# Fitting an antibody to an acidic surface on a DUF5331 protein

This site is crowded with glutamates and aspartates, interspersed with a few basic and aromatic side chains. Charged groups are comfortable in water, so a binder that covers them must offer suitable partners while also fitting the shape of the surface. The target is a DUF5331 domain-containing protein from Chroococcales, and the binder is an antibody Fv.

Target sequence: MSNFEELKATLKEKWLSYYEHNRSWINEMLENTKSWVEISDDGYRPSSYLIIGAISVLEPNLRNWLIPFCELNSEEDSIIKVLGLDFDPEKELEKRAKEASNSQNSQSDPYLEEIRKQNQN

Starting antibody: VH: EVQLVESGGGLVQPGGSLRLSCAASGFIFYTATIHWVRQAPGKGLEWVASIRVYSGSTYYADSVKGRFTISADTSKNTAYLQMNSLRAEDTAVYYCARSPRVARDSKYKGRLYWGQGTLVTVSS VL: DIQMTQSPSSLSASVGDRVTITCRASQSIGDYFAWYQQKPGKAPKLLIYSATTLQSGVPSRFSGSRSGTDFTLTISSLQPEDFATYYCQQLGDNGTRITFGQGTKVEIK

A model of the two together, with the target as the first chain:
Amino acid sequence: MSNFEELKATLKEKWLSYYEHNRSWINEMLENTKSWVEISDDGYRPSSYLIIGAISVLEPNLRNWLIPFCELNSEEDSIIKVLGLDFDPEKELEKRAKEASNSQNSQSDPYLEEIRKQNQN
Amino acid sequence: EVQLVESGGGLVQPGGSLRLSCAASGFIFYTATIHWVRQAPGKGLEWVASIRVYSGSTYYADSVKGRFTISADTSKNTAYLQMNSLRAEDTAVYYCARSPRVARDSKYKGRLYWGQGTLVTVSS
Amino acid sequence: DIQMTQSPSSLSASVGDRVTITCRASQSIGDYFAWYQQKPGKAPKLLIYSATTLQSGVPSRFSGSRSGTDFTLTISSLQPEDFATYYCQQLGDNGTRITFGQGTKVEIK
Repeated sequence: MSNFEELKATLKEKWLSYYEHNRSWINEMLENTKSWVEISDDGYRPSSYLIIGAISVLEPNLRNWLIPFCELNSEEDSIIKVLGLDFDPEKELEKRAKEASNSQNSQSDPYLEEIRKQNQN
Repeated sequence: EVQLVESGGGLVQPGGSLRLSCAASGFIFYTATIHWVRQAPGKGLEWVASIRVYSGSTYYADSVKGRFTISADTSKNTAYLQMNSLRAEDTAVYYCARSPRVARDSKYKGRLYWGQGTLVTVSS
Repeated sequence: DIQMTQSPSSLSASVGDRVTITCRASQSIGDYFAWYQQKPGKAPKLLIYSATTLQSGVPSRFSGSRSGTDFTLTISSLQPEDFATYYCQQLGDNGTRITFGQGTKVEIK
């Protein structure tokens, strides 16, 4: 994996963990401020500013990429797409919950348990 | 596919109670707003109640306020309408409906997804 | 409370006629507005959302327009399957309250 591809994979996991932990107030805020972003038929994500604000704290290495991205892209939504975060976190969490249930039926994996603990916080 | 399946309709006497259920699938229930809409025989459509599932915030038409309670159970992906102190004028087909999340510049403004309805008859 | 005043309450028309149905909102609602078709014993079927956007699978003879708080559904050439009752609907931009027009029954002449 390239440094940027590794960064994107890390951002996705950190973003999903942050979203899952904070989903109740994020839903309240986005609904009341009309700040969901439609990305597909019945698919939504938080506003790009919320995502960028969260991930910039969660991943310090991101700053090496954000300044050039802002200079080349004036549109915050384009930054979300480039970072691989243009997806519905509620749909992704539901998909993962189903996959985790299937894995528990088949076998227990200590590595997967550690990842689940990390994503819950 | 979005599906909303209503159940619990039937015959009940004035002053009685009935609970309607709306079983949901094909969408993320937690983030949904669920509505009940009714239609009396030969009459138009009337909004009854709404709930934002994630917060539990509820909204009621004046005609049912104080008598009806909308609720949701995320563990069962089901919304409910508890109807108390029923009157003859509450006789109607009751539809469950869903609206999408409220978004910046939504492409789907005003769009609802409907169930098939359940009949409630209030008579002596 | 937002009221939707729909007119006419009924109309008679022949196959091939141009049919126009109107709704007026009591205050500004933007494009948070839809048109429905309902046949006896069936749930309402979405025709138009966002005031002017045709739902997938709905024939192109249906169209919607908005001028301020005035909304119009037009059927350019009425077909036999279009004899039904039509409702306008607003949904508040926060998604919590719904108001319907009184309905327009379109009958064969």

All structures and binding effects here are computed, and none comes from an experiment. Heavy- and light-chain residues carry H: and L:, target residues have no prefix, and numbering runs sequentially along each chain. Each candidate is built from and compared with the working design, the best one so far.

## CDR-H3 and the light chain around K34

What do H:V102L and H:R104Y do to complex formation? It is predicted to be essentially unaffected, so the working design stays. In CDR-H3, H:V102 lies against E31 and K34, while H:R104 pairs its backbone with K34 and W36 and forms a salt bridge to D77. The pose shifts, putting leucine against W36 and Y44 and tyrosine against K34. New contacts, including a hydrogen bond from H:D105 to Y44, may offset the losses.

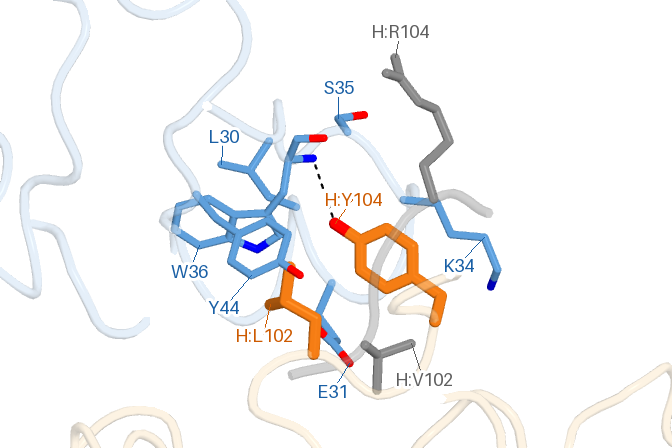
H:V102L and H:R104Y near E31, K34, W36 and Y44, with the old binder laid onto the new pose, old side chains gray, new ones orange and target residues blue. Each close-up shows one of several predicted models, with close polar atoms joined by dashes; a bond that most other predictions lack is treated as absent in the text.

If we introduce H:Y30E, H:R52N and H:A103Y, should we expect improvement? No, expect a steep decline. Originally H:Y30 rests on R23, H:R52 touches E31 and hydrogen-bonds to N32, and H:A103 sits against W36 and Y44. The candidate has no reliable pose. Tyrosine may be too large for the alanine's place, but the three effects cannot be separated.

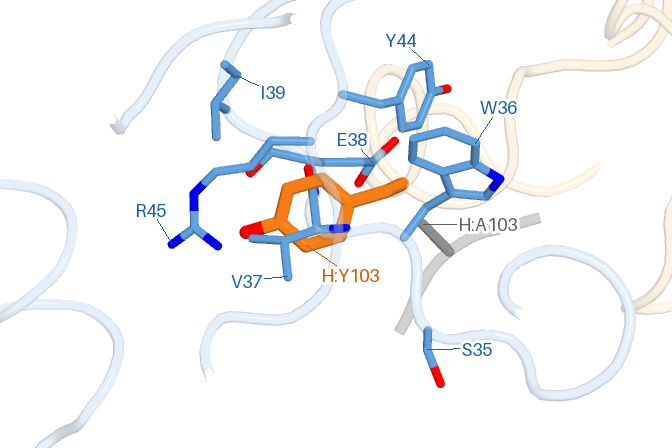
H:A103Y near W36, E38 and Y44, with the variant laid onto the earlier design's pose.

Do H:V102A, H:Y108R and H:K109Y make the binder stickier? Yes, it is predicted to be stickier, and this becomes the working design. H:A102 keeps the valine's contacts and adds a backbone hydrogen bond with W36, perhaps because a smaller side chain lets the loop settle closer. H:R108 forms salt bridges with E38 and D41, acids that tyrosine only leaned on. Position H:109 has no lasting contact before or after. Elsewhere, H:R52 gains a salt bridge to E28, and L:Y32 meets K34 as L:D93 lets go of it.

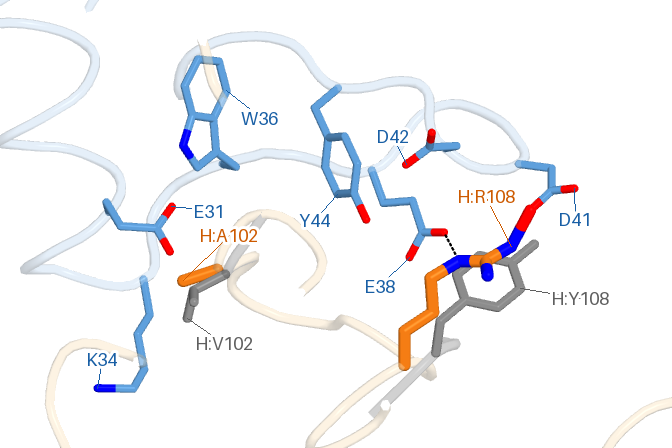
H:V102A and H:Y108R with E31, K34, W36, E38 and D41.

Do H:G26E and L:Y32L strengthen the hold on the target? No, predicted binding stays roughly where it was, and neither is kept. H:G26 in CDR-H1 only grazes D42, and glutamate finds no partner. Leucine in CDR-L1 gives up most of the tyrosine's contact with K34, while H:A102 gains a backbone bond with S35. Both sites seem peripheral.

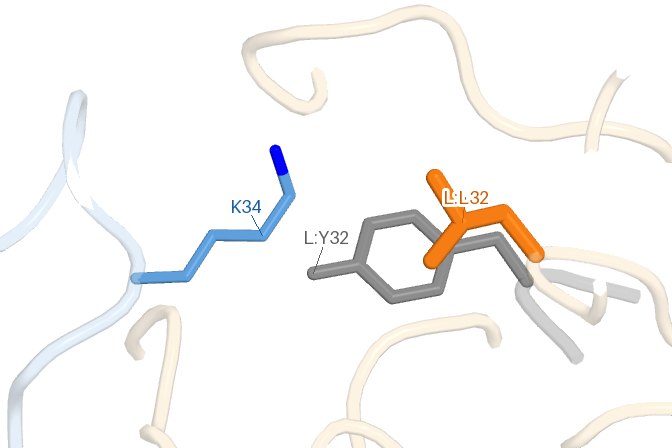
L:Y32L beside K34.

## CDR-H2 and the acidic patches at E28 and E38

Could H:Y54E and H:P100L boost affinity? No, they are predicted to reduce it. H:Y54 in CDR-H2 covers N27 and E28 and hydrogen-bonds to E28, whereas glutamate touches S24 instead. An acid is plausibly a poor neighbour for this acidic helix, even though H:S55 picks up a bond to E28. Leucine at H:100, like proline, only skims the target.

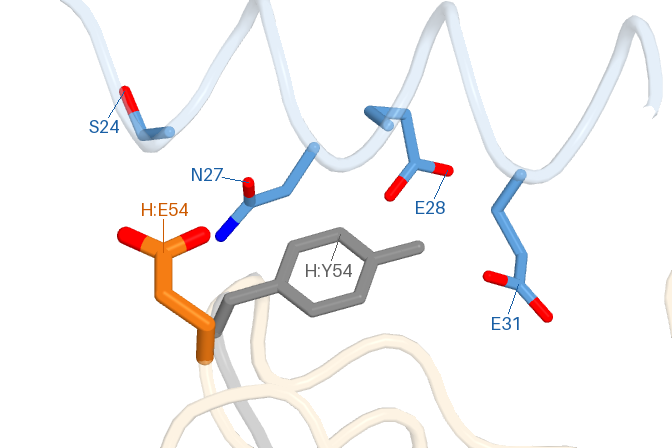
H:Y54E near S24, N27, E28 and E31.

With H:Y30A, H:T31I and H:R108P, does the binder become more or less sticky? Neither: it is predicted to be about equally sticky, and the working design stands. Alanine loses the contact with R23, isoleucine rests on E90 as threonine did, and proline gives up the salt bridges to E38 and D41. H:R101 also trades D88 for N27. The contacts do not explain why these losses cost so little, but they caution against crediting H:R108 alone for the earlier gain.

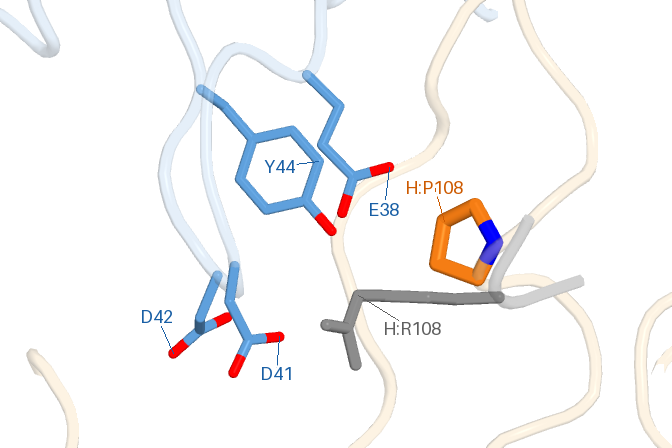
H:R108P near E38, D41 and Y44.

How do H:R52Y and H:Y54K affect complex formation? It is predicted to be disfavoured. Tyrosine at H:52 loses the arginine's bonds to E28 and N32, and lysine at H:54 takes over both partners. However, the pose moves, pulling H:I28 off K91 and E94 and H:Y30 off R23. New salt bridges, including those from H:R111 to E38 and D41, apparently do not make up the difference.

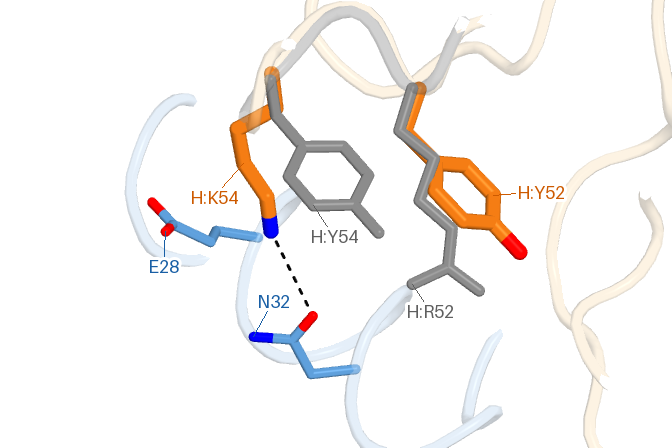
H:R52Y and H:Y54K near E28 and N32, with the old binder laid onto the new pose.

Should we expect improvement from H:R52K, H:A102V and H:R108Y? No, expect a decline. Lysine keeps the charge at H:52 but holds neither E28 nor N32, perhaps for lack of arginine's reach. The other two mutations restore starting residues, removing the backbone bond from H:102 to W36 and the salt bridges from H:108. Any of these losses could contribute.

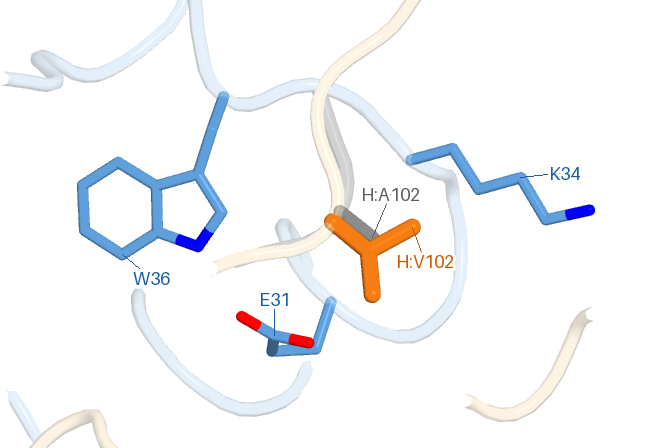
H:A102V with E31, K34 and W36.

## The helical face and the strand around W36

Do H:Y30R and H:R104S make the binder stickier? No, it is predicted to be less sticky. Arginine at H:30 replaces a ring lying on R23 with a nearby like charge, which probably repels. Serine at H:104 preserves the backbone pairing with K34 and W36 but loses V37 and the salt bridge to D77. H:R101 also loses D88.

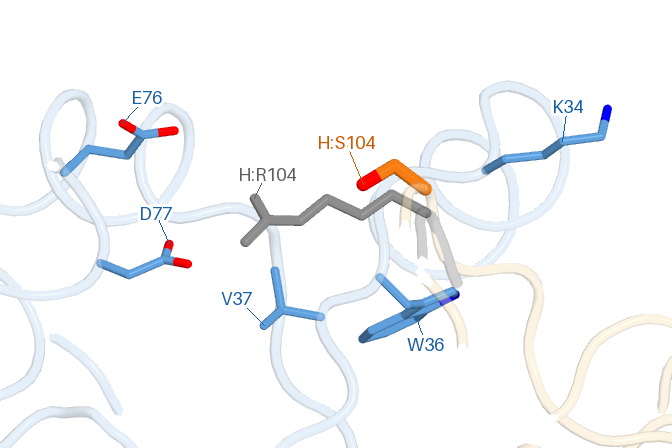
H:R104S near K34, W36, V37 and D77.

Do H:I28L, H:Y54D and H:S55K strengthen the grip? No, predicted binding gets much weaker. H:I28 in CDR-H1 spans E90, K91 and E94, while leucine reaches only E90. Aspartate at H:54 loses the tyrosine's contacts, and lysine at H:55 hardly meets E28 despite its opposite charge. Thinner packing on both helices is a likely cause, along with lost bonds to N32 and D88.

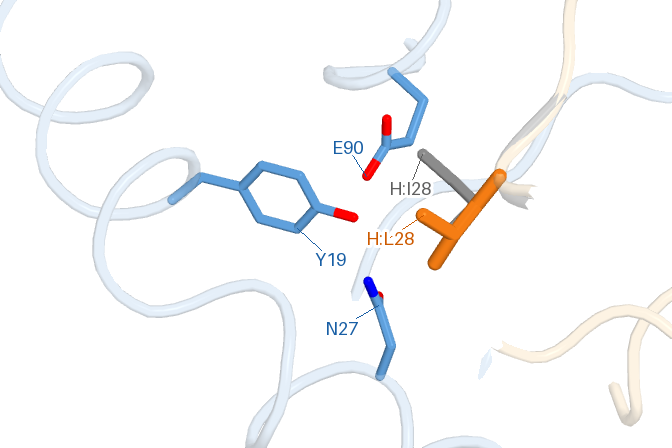
H:I28L near N27 and E90, with the old binder laid onto the new pose.

Could H:Y54N, H:R101L and H:R104I raise affinity? No, they are predicted to lower it sharply, and no dependable pose emerges. In the working design, H:R101 lies against W36 and Y44 and pairs its charged tip with D88. Leucine could imitate only the packing. The candidate also removes the ring over N27 and E28 and the charge facing D77, so the blame is uncertain.

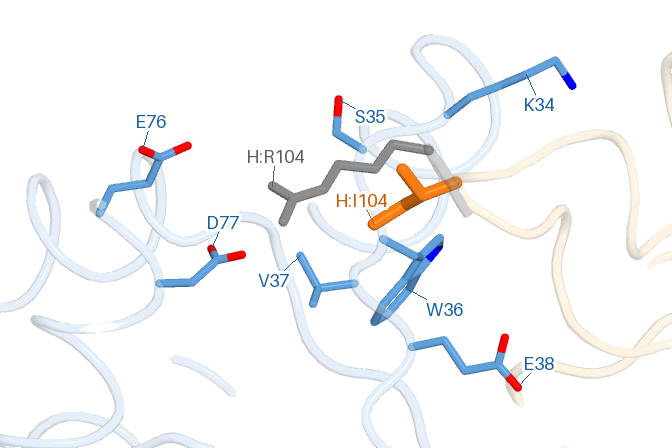
H:R104I near K34, W36, V37 and D77.

Do H:Y30W and H:A103R leave the binder more or less sticky? It is predicted to be far less sticky, with no convincing pose. Tryptophan enlarges the ring that rests on R23, and arginine replaces the methyl group against W36 and Y44. Both larger residues tried at H:103 accompany a lost pose, which suggests limited room, although neither is tested alone.

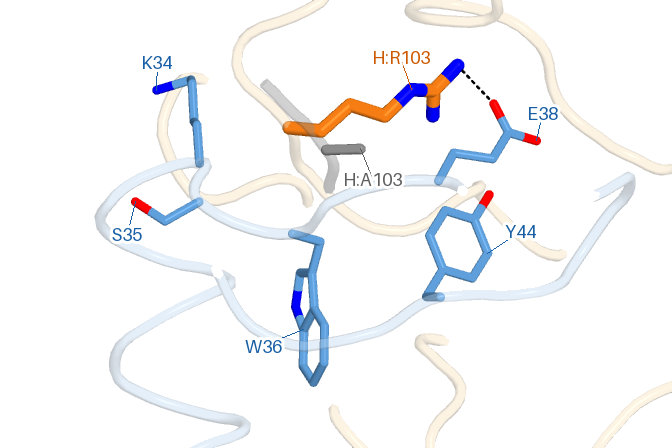
H:A103R near W36, E38 and Y44.

What happens to complex formation with H:Y30T and H:S55V? It is predicted to be disfavoured. Threonine only brushes R23, where tyrosine lay against it. Valine touches S24, whereas serine sat loosely near E28. The unchanged H:Y54 moves from N27 and E28 to R23 and S24, losing its hydrogen bond. Since alanine at H:30 is tolerated in another candidate, this displacement may matter more than the missing ring.

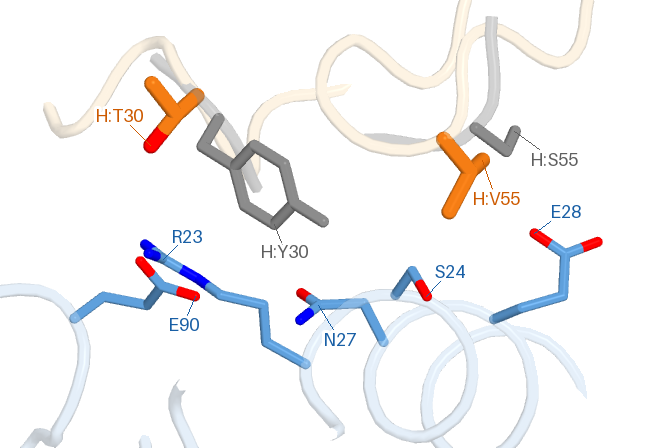
H:Y30T and H:S55V near R23, S24, N27 and E28.

Would we expect H:S55A, H:R101A and H:R104Y to improve the binder? No, expect a large decline, with no trustworthy pose. H:S55 has little contact to lose, and tyrosine at H:104 appears earlier without net cost, though in another background. Suspicion therefore falls on H:R101A, which removes the long side chain serving W36, Y44 and D88.

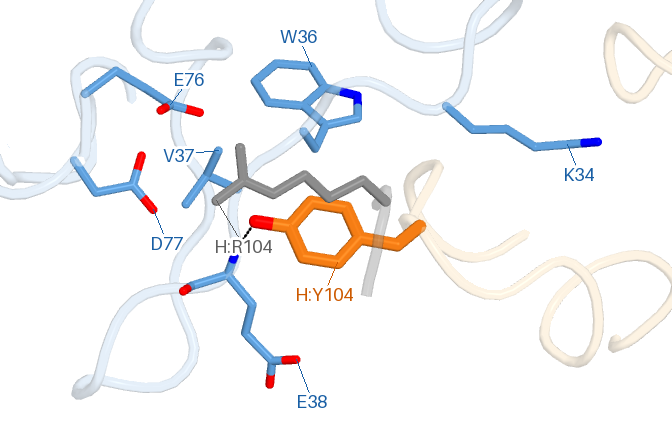
H:R104Y near K34, W36, V37 and D77.

## The region around R23, D42 and E90

Do H:G26L and H:Y54V make the binder stickier? No, predicted stickiness is about the same, and neither is adopted. Leucine loses glycine's faint touch on D42. Valine gives up E28 but lies against R23 and N27, so nonpolar packing may suffice at H:54. CDR-H1 also rearranges, with H:F27 and H:F29 taking over E94 and E90 from H:I28.

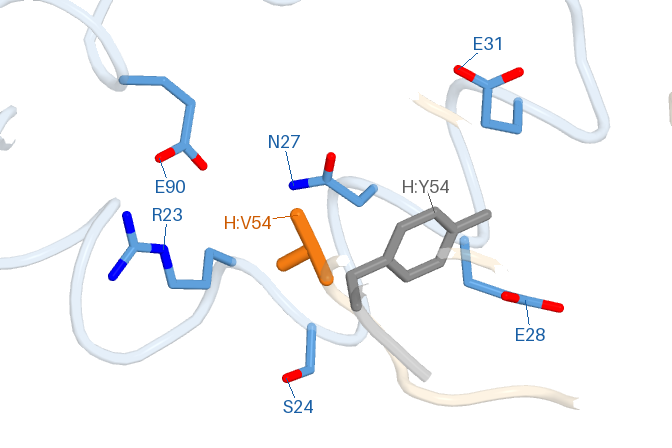
H:Y54V near R23, N27 and E28.

Do H:P100Y and L:G92D strengthen the hold on the target? Yes, they are predicted to strengthen it, and this becomes the working design. Proline in CDR-H3 scarcely reaches E31 and Y44, whereas tyrosine rests against D42, plausibly covering unused surface. Position L:92 in CDR-L3 has no persistent contact either way, though an indirect effect is possible. The gain comes even as H:R52 releases E28 and N32.

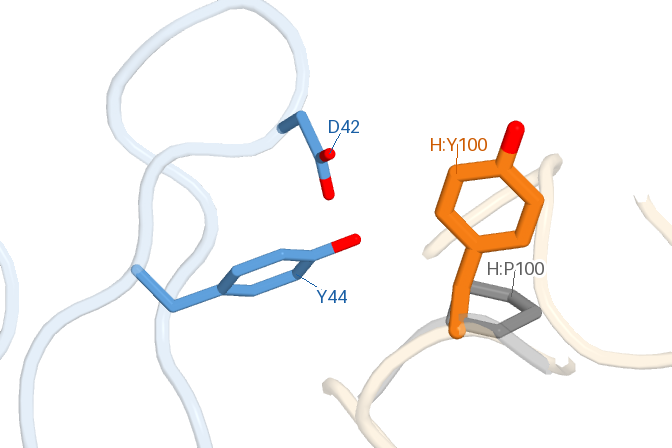
H:P100Y near D42 and Y44.

Could H:I28H and H:Y30D boost affinity? No, they are predicted to reduce it greatly. Histidine still meets E90 and K91 and hydrogen-bonds to E94, but aspartate loses the tyrosine's contact with R23 and forms no salt bridge. H:Y54 loses its bond to E28 and H:R101 its bridge to D88, while H:R52 regains E28 and N32. Burying polar groups where isoleucine and tyrosine sat may be costly.

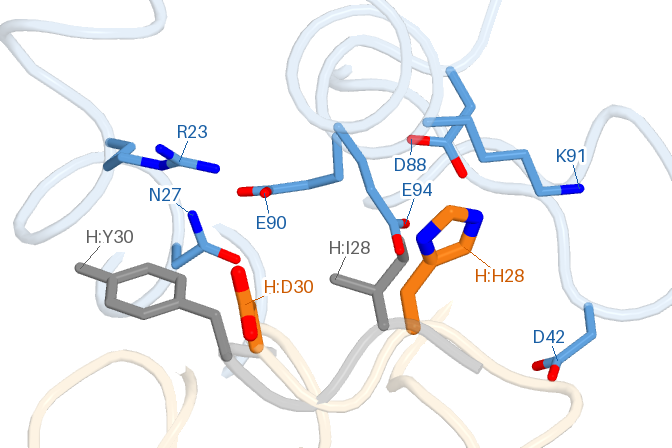
H:I28H and H:Y30D near R23, E90, K91 and E94.

## The interface as a whole

The best design overall carries H:P100Y, H:V102A, H:Y108R, H:K109Y and L:G92D. It is predicted to bind better than the starting antibody, and its modelled interface is moderately confident.

Final antibody: VH: EVQLVESGGGLVQPGGSLRLSCAASGFIFYTATIHWVRQAPGKGLEWVASIRVYSGSTYYADSVKGRFTISADTSKNTAYLQMNSLRAEDTAVYYCARSYRAARDSKRYGRLYWGQGTLVTVSS VL: DIQMTQSPSSLSASVGDRVTITCRASQSIGDYFAWYQQKPGKAPKLLIYSATTLQSGVPSRFSGSRSGTDFTLTISSLQPEDFATYYCQQLDDNGTRITFGQGTKVEIK

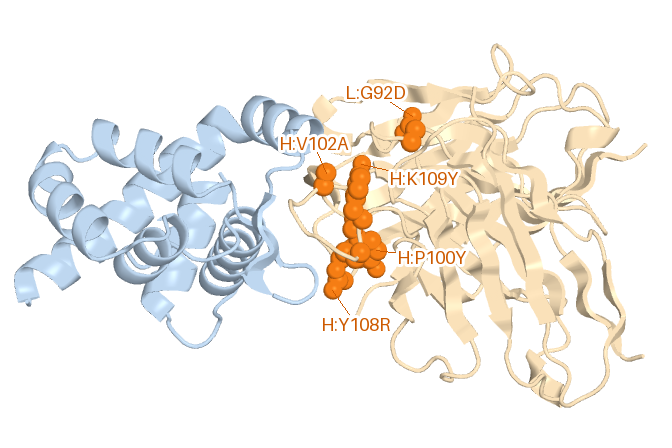
The whole final complex, with the target pale blue, the binder pale orange and side chains that differ from the start as orange spheres.

The predictions favour a CDR-H3 that fits closely around W36 and Y44. That means arginine at H:101 to pack there and reach D88, alanine at H:102 and H:103, and backbone pairing from H:102 and H:104 along K34 to W36. Tyrosine at H:100 against D42 belongs to an improved combination. Arginines at H:52, H:98 and H:108 meet the surrounding acids, although individual salt bridges can be lost without a predicted penalty.

On the helices, the predictions favour packing: isoleucine at H:28, tyrosine at H:30 and tyrosine at H:54, with alanine at H:30 and valine at H:54 tolerated in the combinations tried. Because mutations come in groups, these preferences remain inferences. The changes to avoid are bulk at H:103, removal of arginine at H:52 or H:101, and charged residues at H:30 or H:54, even when a nearby opposite charge looks inviting.